Interviewer: The target is the PTS EIIA type-2 domain of the Bacillus subtilis transcriptional regulator ManR: NNTTPFLVFLQQEAEHRYKLIEQLATALFEKGYVDKDYAVHAVMREKMSATNIGSGIAIPHANAKFIKQSAIAIATLKEPLEWGNEKVSLVFMLAVKHEDQTMTKQLFSELSYLSEQPAFVQKLTKETNVMTFLSHLDY

The starting antibody Fv, numbered sequentially along each chain, is: VH: EVQLVESGAEVKKPGSSVKVSCKASGGTFYYADNSWVRQAPGQGLEWMGRIIPPLGLTRYAQKFQGRVTITADESTSTAYMELSSLRSEDTAVYYCARFQAFDFETDEIYWGQGTTVTVSS VL: QSALTQPASVSGSLGQSVTISCTGTSSDIIAHGAVSWYQQHPGKAPNLMIYDTNRASGVSNRFSGSKSGNTASLTISGLQAEDEADYYCSSEASSNKRVFGGGTKLTVL

The two are predicted to dock like this:
Amino acid sequence: NNTTPFLVFLQQEAEHRYKLIEQLATALFEKGYVDKDYAVHAVMREKMSATNIGSGIAIPHANAKFIKQSAIAIATLKEPLEWGNEKVSLVFMLAVKHEDQTMTKQLFSELSYLSEQPAFVQKLTKETNVMTFLSHLDY
Amino acid sequence: EVQLVESGAEVKKPGSSVKVSCKASGGTFYYADNSWVRQAPGQGLEWMGRIIPPLGLTRYAQKFQGRVTITADESTSTAYMELSSLRSEDTAVYYCARFQAFDFETDEIYWGQGTTVTVSS
Amino acid sequence: QSALTQPASVSGSLGQSVTISCTGTSSDIIAHGAVSWYQQHPGKAPNLMIYDTNRASGVSNRFSGSKSGNTASLTISGLQAEDEADYYCSSEASSNKRVFGGGTKLTVL
């Protein structure tokens, strides 16, 4: 039963994954969850190895030293976006501190489940109501 | 600093299997991928597959599908690559590597020192 | 068959510049992905030099990466003897997989 803050952005449009990463990181910064350098480091991390994990899901992130408080920014995309030579429609920006081990294991367990459920993910990405969207996630 | 240390060189007969280990230190093992890349003598680098332990996800190159198995053991911070039905063309140096870090503490790519596997009759 | 094509060899004289190309057999691999460059000396593991167009930590500013359309390029200026090595480009392929180019042997004359 985790109470990690979520920022939810449904039906977003972006021309490139790096721009979306910057937007989500900036949103986390504006809420005080990460410092100002998180965005550039999240883009650098994505450039080293893409963070897509299957079923149209990506999990961009940056070094925890740039995190003030654990938080997750979630976006769905109106149109799928190129990510590691795959199409992605559901993005979880993970600003998660390593010392939150139980929450981290729960988070990765849920991401593993979603990564094997492409039809379910496709349904989630069509949702336009935040409360309804969140009701489909097991948080 | 993350270090990836592989098991020692092996000489194998055709038709047998080899299991190479990759032990990680100096960072979190479990929250990173463990990838395998091989290099036959005089040849280029060839990606074989990877595991992302916290997600329980494996992916294998089509060429090795059905012959390769990659596993991870969190308690010993060790990943394993097993290649079965060995043939002479499997003679190569086998590298473990870390391309995706989910440990949230490093932004770098790491390679093991390589394990020479020789397949001969 | 690799989706990334590199010349088998290139050469250059001490102090000169050389450029190594990496061309996708599918334009989507280069245009939509980040291309990495690795240096490999004989008997050693590969070492990351460039990710997309950025230098990896600790890499000399003599190394630079660029891309345009379906081609990524590694340029090495001020060639030194220790630059003699094999160089590989790499990018992500579909289905969460990675590919490497065939490699380029750089000879410093």

Designer: Every structure and binding effect here is a computer prediction, not a measurement.

Interviewer: Does the light D28N variant enhance binding?

Designer: No, predicted binding is essentially unaltered. Asp and Asn both only graze target Asn85, so the charge probably matters little.

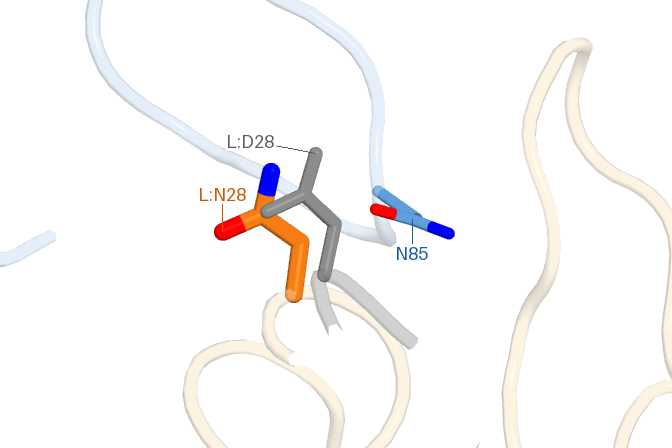
Light D28N beside target Asn85, with the old side chain gray, the new one orange and target residues blue. Here and below, any dashes link polar atoms that lie close in one sampled model; the text follows the consensus of the predictions, so the two can differ.

Interviewer: Is light N96G likely to strengthen binding?

Designer: No, it probably weakens predicted binding. In CDR-L3, light Asn96 hydrogen-bonds to target Asn52's backbone and, through its own backbone, to target Glu86. Glycine keeps neither bond.

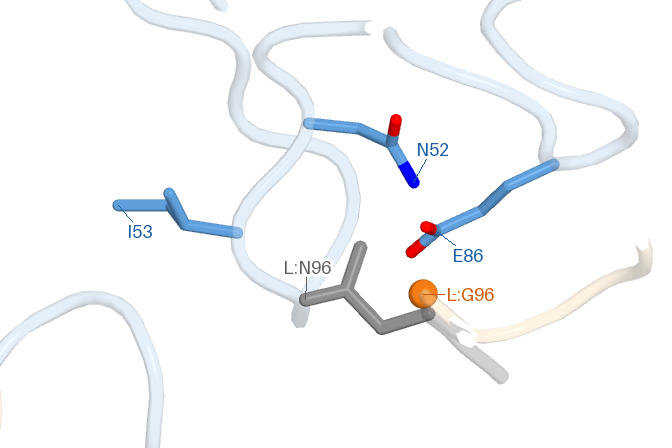
Light N96G with target Asn52, Ile53 and Glu86.

Interviewer: What happens with heavy T28S + light G33N + light N96R?

Designer: Predicted binding gets weaker. Light Arg96 trades those two bonds for one to target Ile53's backbone, and heavy Leu55 leaves target Phe108 and Leu111. No single mutation can be blamed.

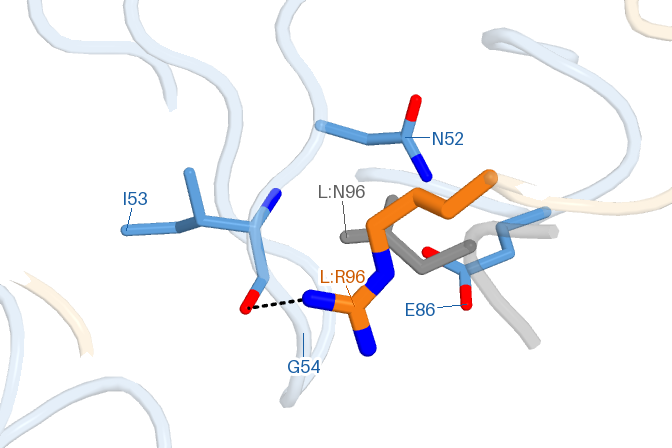
Light N96R with target Asn52, Ile53 and Glu86.

Interviewer: How would you categorise light E92D?

Designer: Affinity-enhancing, as modelled, so it becomes the template we build on. The shorter CDR-L3 residue keeps its contacts with target Ala50 and Gly84 and adds a backbone hydrogen bond to target Asn85, which may explain the gain.

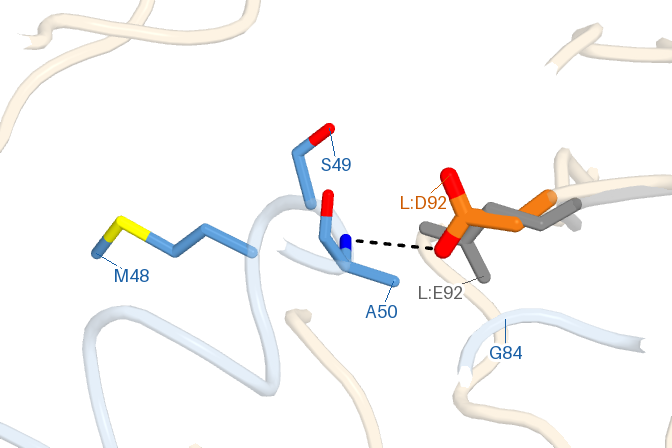
Light E92D with target Ala50 and Gly84.

Interviewer: Does heavy F99L + light H32N + light D92E + light S95G improve binding?

Designer: Yes, by prediction, and this is the new template. Light Glu92 returns, keeping the bond to target Asn85. The mutated positions change their contacts little, but heavy Arg59 and light Asn96 now engage target Ile53, suggesting an indirect benefit.

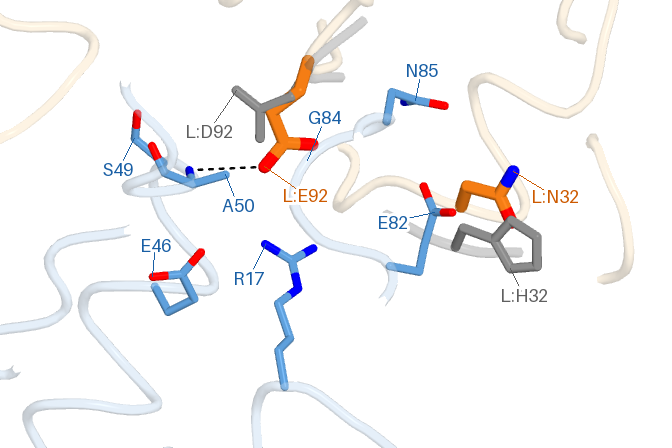
Light D92E + light H32N with target Ala50, Glu82 and Gly84.

Interviewer: Is binding impaired by heavy Q100E + light N32H + light A34E + light G95S?

Designer: Yes, predicted binding is impaired. Light Glu34 gains a salt bridge to target Arg17 but gives up alanine's fit against target Lys47. Hydrogen bonds to target Ala50, Ile53 and Asn85 also go, perhaps outweighing the new ones.

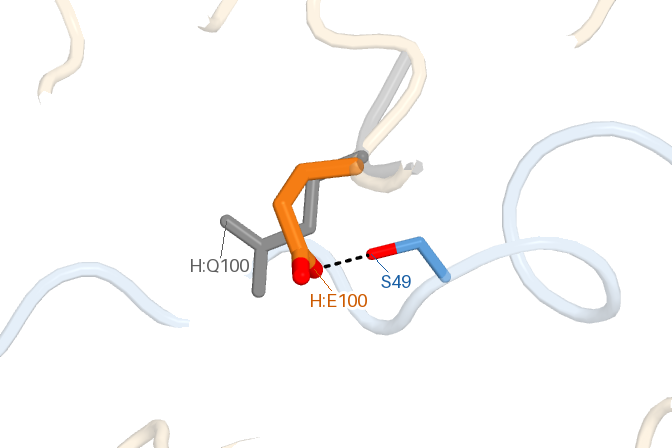
Heavy Q100E with target Ser49.

Interviewer: Does heavy N34I + heavy F102W + light S94G + light N96G enhance binding?

Designer: No, it reduces computed binding. In CDR-H3, heavy Phe102 nestles against target Ile59, His61 and Phe108. The bulkier tryptophan keeps only His61 of these, adding target Leu94. Light Gly96 also loses its bonds, so the cause may be shared.

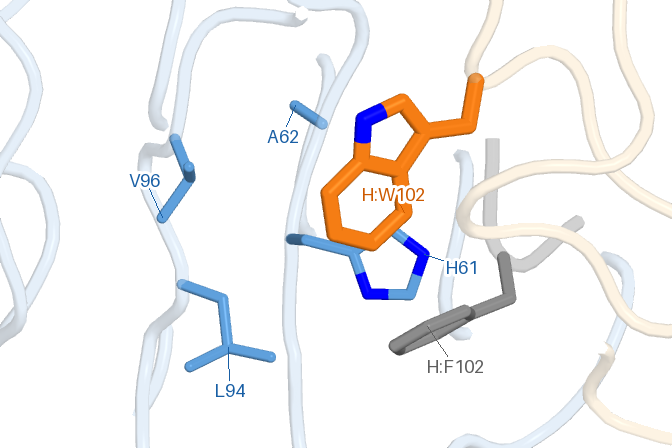
Heavy F102W with target His61 and Leu94, the old binder overlaid on the new pose.

Interviewer: Is heavy Y30F + heavy F102Y + light N96G likely to strengthen binding?

Designer: No, the prediction is roughly neutral. The pose shifts: heavy Phe30 settles against target Val96, His98, Gln101 and Phe108, while heavy Tyr102 swaps its packing for a backbone bond to target Asn63. Gains and losses may cancel.

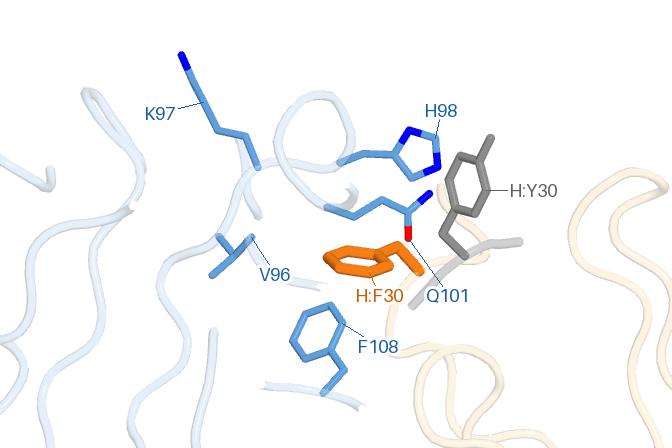
Heavy Y30F with target Val96, His98 and Phe108, the old binder overlaid on the new pose.

Interviewer: What happens if we go with heavy D103A?

Designer: Modelled binding probably gets weaker. Either residue only brushes target His61. Heavy Glu105 loses contact with target His98, but heavy Thr28 gains it, so the contacts offer no clear explanation.

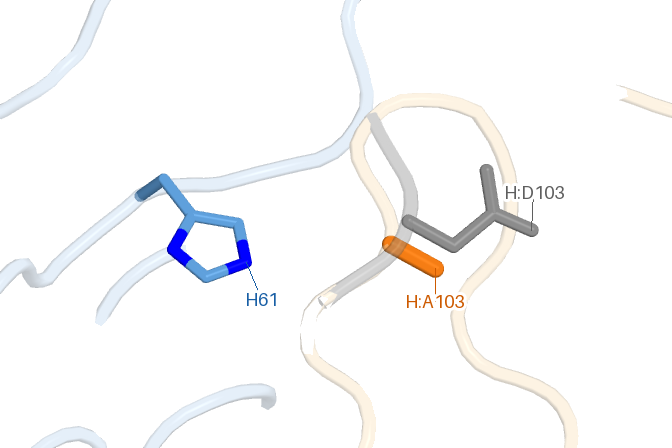
Heavy D103A with target His61.

Interviewer: Categorise heavy Q100H + light D28N + light N32E.

Designer: Affinity-neutral, by prediction. Light Glu32 leaves target Glu82 for a backbone bond to target Tyr18. The shifted pose adds a salt bridge to target Lys105 but drops bonds to target Ile53, Asn63 and Ser112, apparently an even trade.

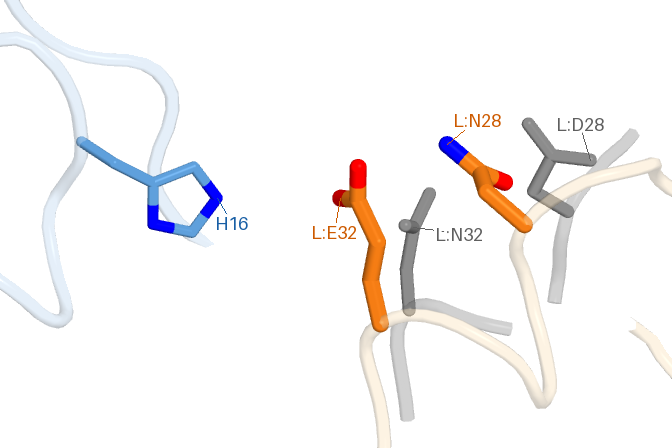
Light N32E + light D28N with target His16, the old binder overlaid on the new pose.

Interviewer: Does heavy T28Q + heavy L55T + light N32D + light G95R improve binding?

Designer: No, predicted binding is far worse. In CDR-H2, heavy Leu55 covers target Ile53, Phe108, Leu111 and Ser112; the smaller, polar threonine reaches only Ile53. The pose moves, and new polar contacts, including light Arg95's salt bridge to target Glu86, seem unable to compensate.

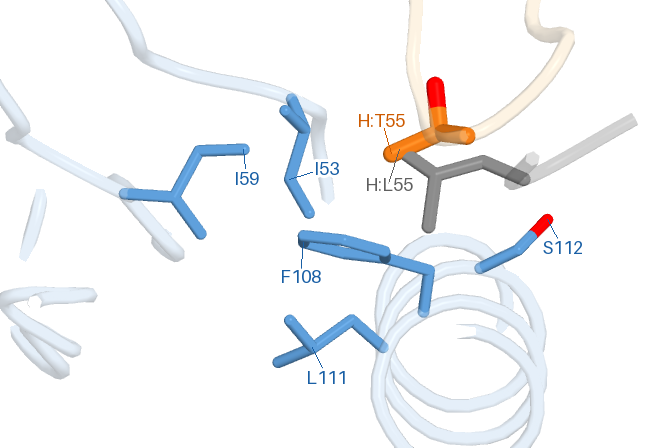
Heavy L55T with target Ile53, Phe108, Leu111 and Ser112.

Interviewer: Is binding impaired by heavy L55W?

Designer: Yes, it is predicted to suffer. Tryptophan still covers the hydrophobic patch but loses the bond to target Ser112, while heavy Phe102 leaves target Ile59 and heavy Phe104 leaves target His61. The large ring may displace its neighbours.

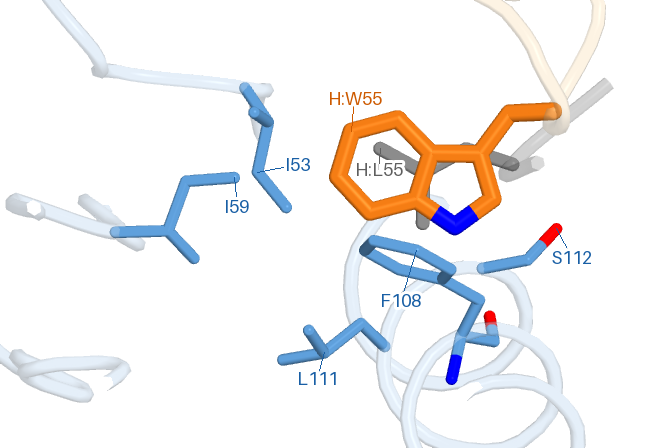
Heavy L55W with target Ile59, Phe108 and Ser112.

Interviewer: Does light A31R + light T53D + light N96Q enhance binding?

Designer: Yes, it enhances predicted binding and becomes the template. In CDR-L2, light Asp53 forms a salt bridge with target Lys47, where threonine had no lasting contact. The longer light Gln96 lies against target Asn52 and Ile53 and hydrogen-bonds to target Glu86. Both plausibly help, though neither is isolated. Light Arg31 has no stable target partner.

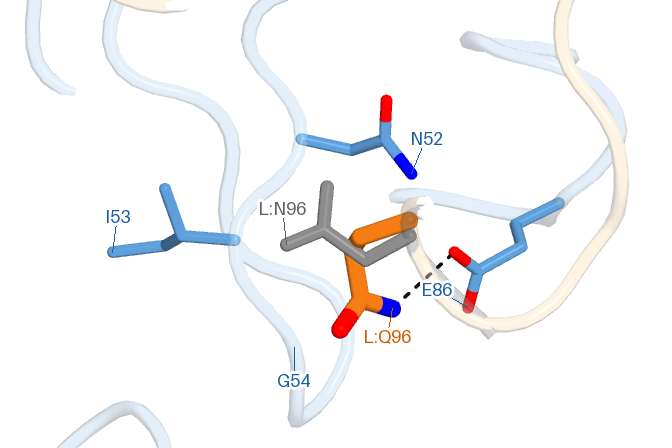
Light N96Q with target Asn52, Ile53 and Glu86.

Interviewer: Is heavy E105G likely to strengthen binding?

Designer: No, it is expected to be neutral. This position holds target Asn63 through its backbone, which glycine can do too.

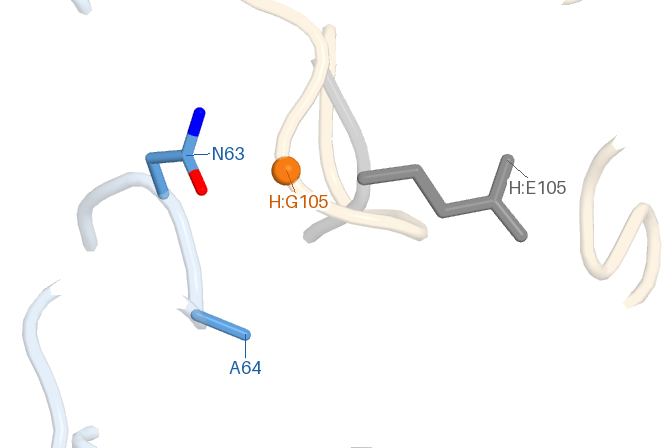
Heavy E105G with target Asn63 and Ala64.

Interviewer: What happens with heavy F102W + heavy F104N + light E92D?

Designer: Nothing really; computed binding is roughly unchanged. Both heavy positions lose their packing around target His61 and Phe108, while light Asp92 keeps glutamate's contacts. The pose shifts, and heavy Tyr30 meets target Val96 and Gln101, possibly compensating.

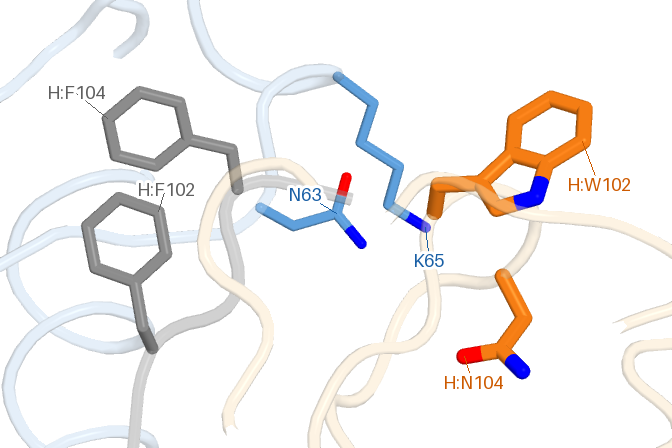
Heavy F104N + heavy F102W with target Asn63 and Lys65, the old binder overlaid on the new pose.

Interviewer: Categorise heavy Q100N + heavy A101S + heavy F104D + heavy E105D.

Designer: Affinity-neutral, as modelled. Heavy Asp104 abandons phenylalanine's contacts with target His61, Ala64, Leu94 and Phe108. Heavy Tyr30 again picks up packing, but the contacts don't fully explain the tolerance.

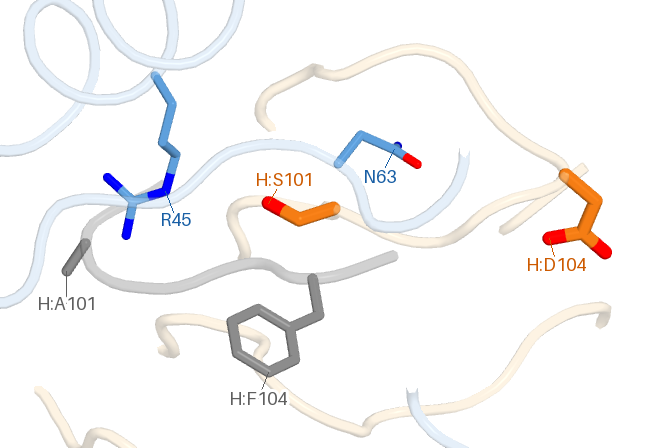
Heavy F104D + heavy A101S with target Arg45 and Asn63.

Interviewer: Does heavy Q100N + heavy T106N + heavy E108N improve binding?

Designer: No, the predicted effect is roughly neutral. Heavy Asn100 retains the backbone bond to target Arg45, and the other two positions at most skim the target, before or after.

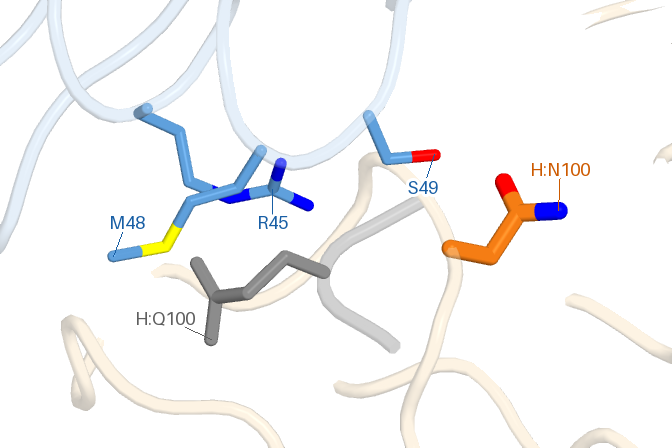
Heavy Q100N with target Arg45, Met48 and Ser49.

Interviewer: Which design comes out best?

Designer: The template carrying heavy F99L + light A31R + light H32N + light T53D + light S95G + light N96Q. It is predicted to bind far better than the start, with a confidently modelled interface: VH: EVQLVESGAEVKKPGSSVKVSCKASGGTFYYADNSWVRQAPGQGLEWMGRIIPPLGLTRYAQKFQGRVTITADESTSTAYMELSSLRSEDTAVYYCARLQAFDFETDEIYWGQGTTVTVSS VL: QSALTQPASVSGSLGQSVTISCTGTSSDIIRNGAVSWYQQHPGKAPNLMIYDDNRASGVSNRFSGSKSGNTASLTISGLQAEDEADYYCSSEASGQKRVFGGGTKLTVL

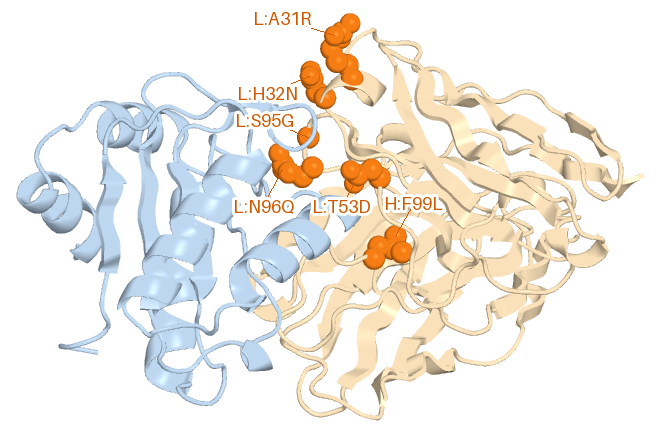
The final complex, target pale blue and binder pale orange, with side chains that differ from the start as orange spheres.

Interviewer: What does this target want from a binder?

Designer: The predictions favor hydrophobic cover around target Phe108, supplied by heavy Tyr31, Pro54, Leu55, Phe102 and Phe104. A medium-sized nonpolar side chain seems to suit heavy position 55, whereas the two phenylalanines can be replaced in some combinations, without gain. Heavy positions 100 and 105 bond through their backbones and tolerate some variation.

On the light chain, they favor Tyr51 against target Met44 and Met48, an acid at 53 facing target Lys47, either acid at 92 beside target Ala50, and an amide at 96 reaching target Asn52 and Glu86.

They argue against heavy Trp55 and, less firmly, light Gly96 and heavy Ala103. Heavy Thr55, light Glu34 and light Arg96 are also suspect, though seen only in combinations. New salt bridges look unhelpful when they come at the cost of existing packing and hydrogen bonds.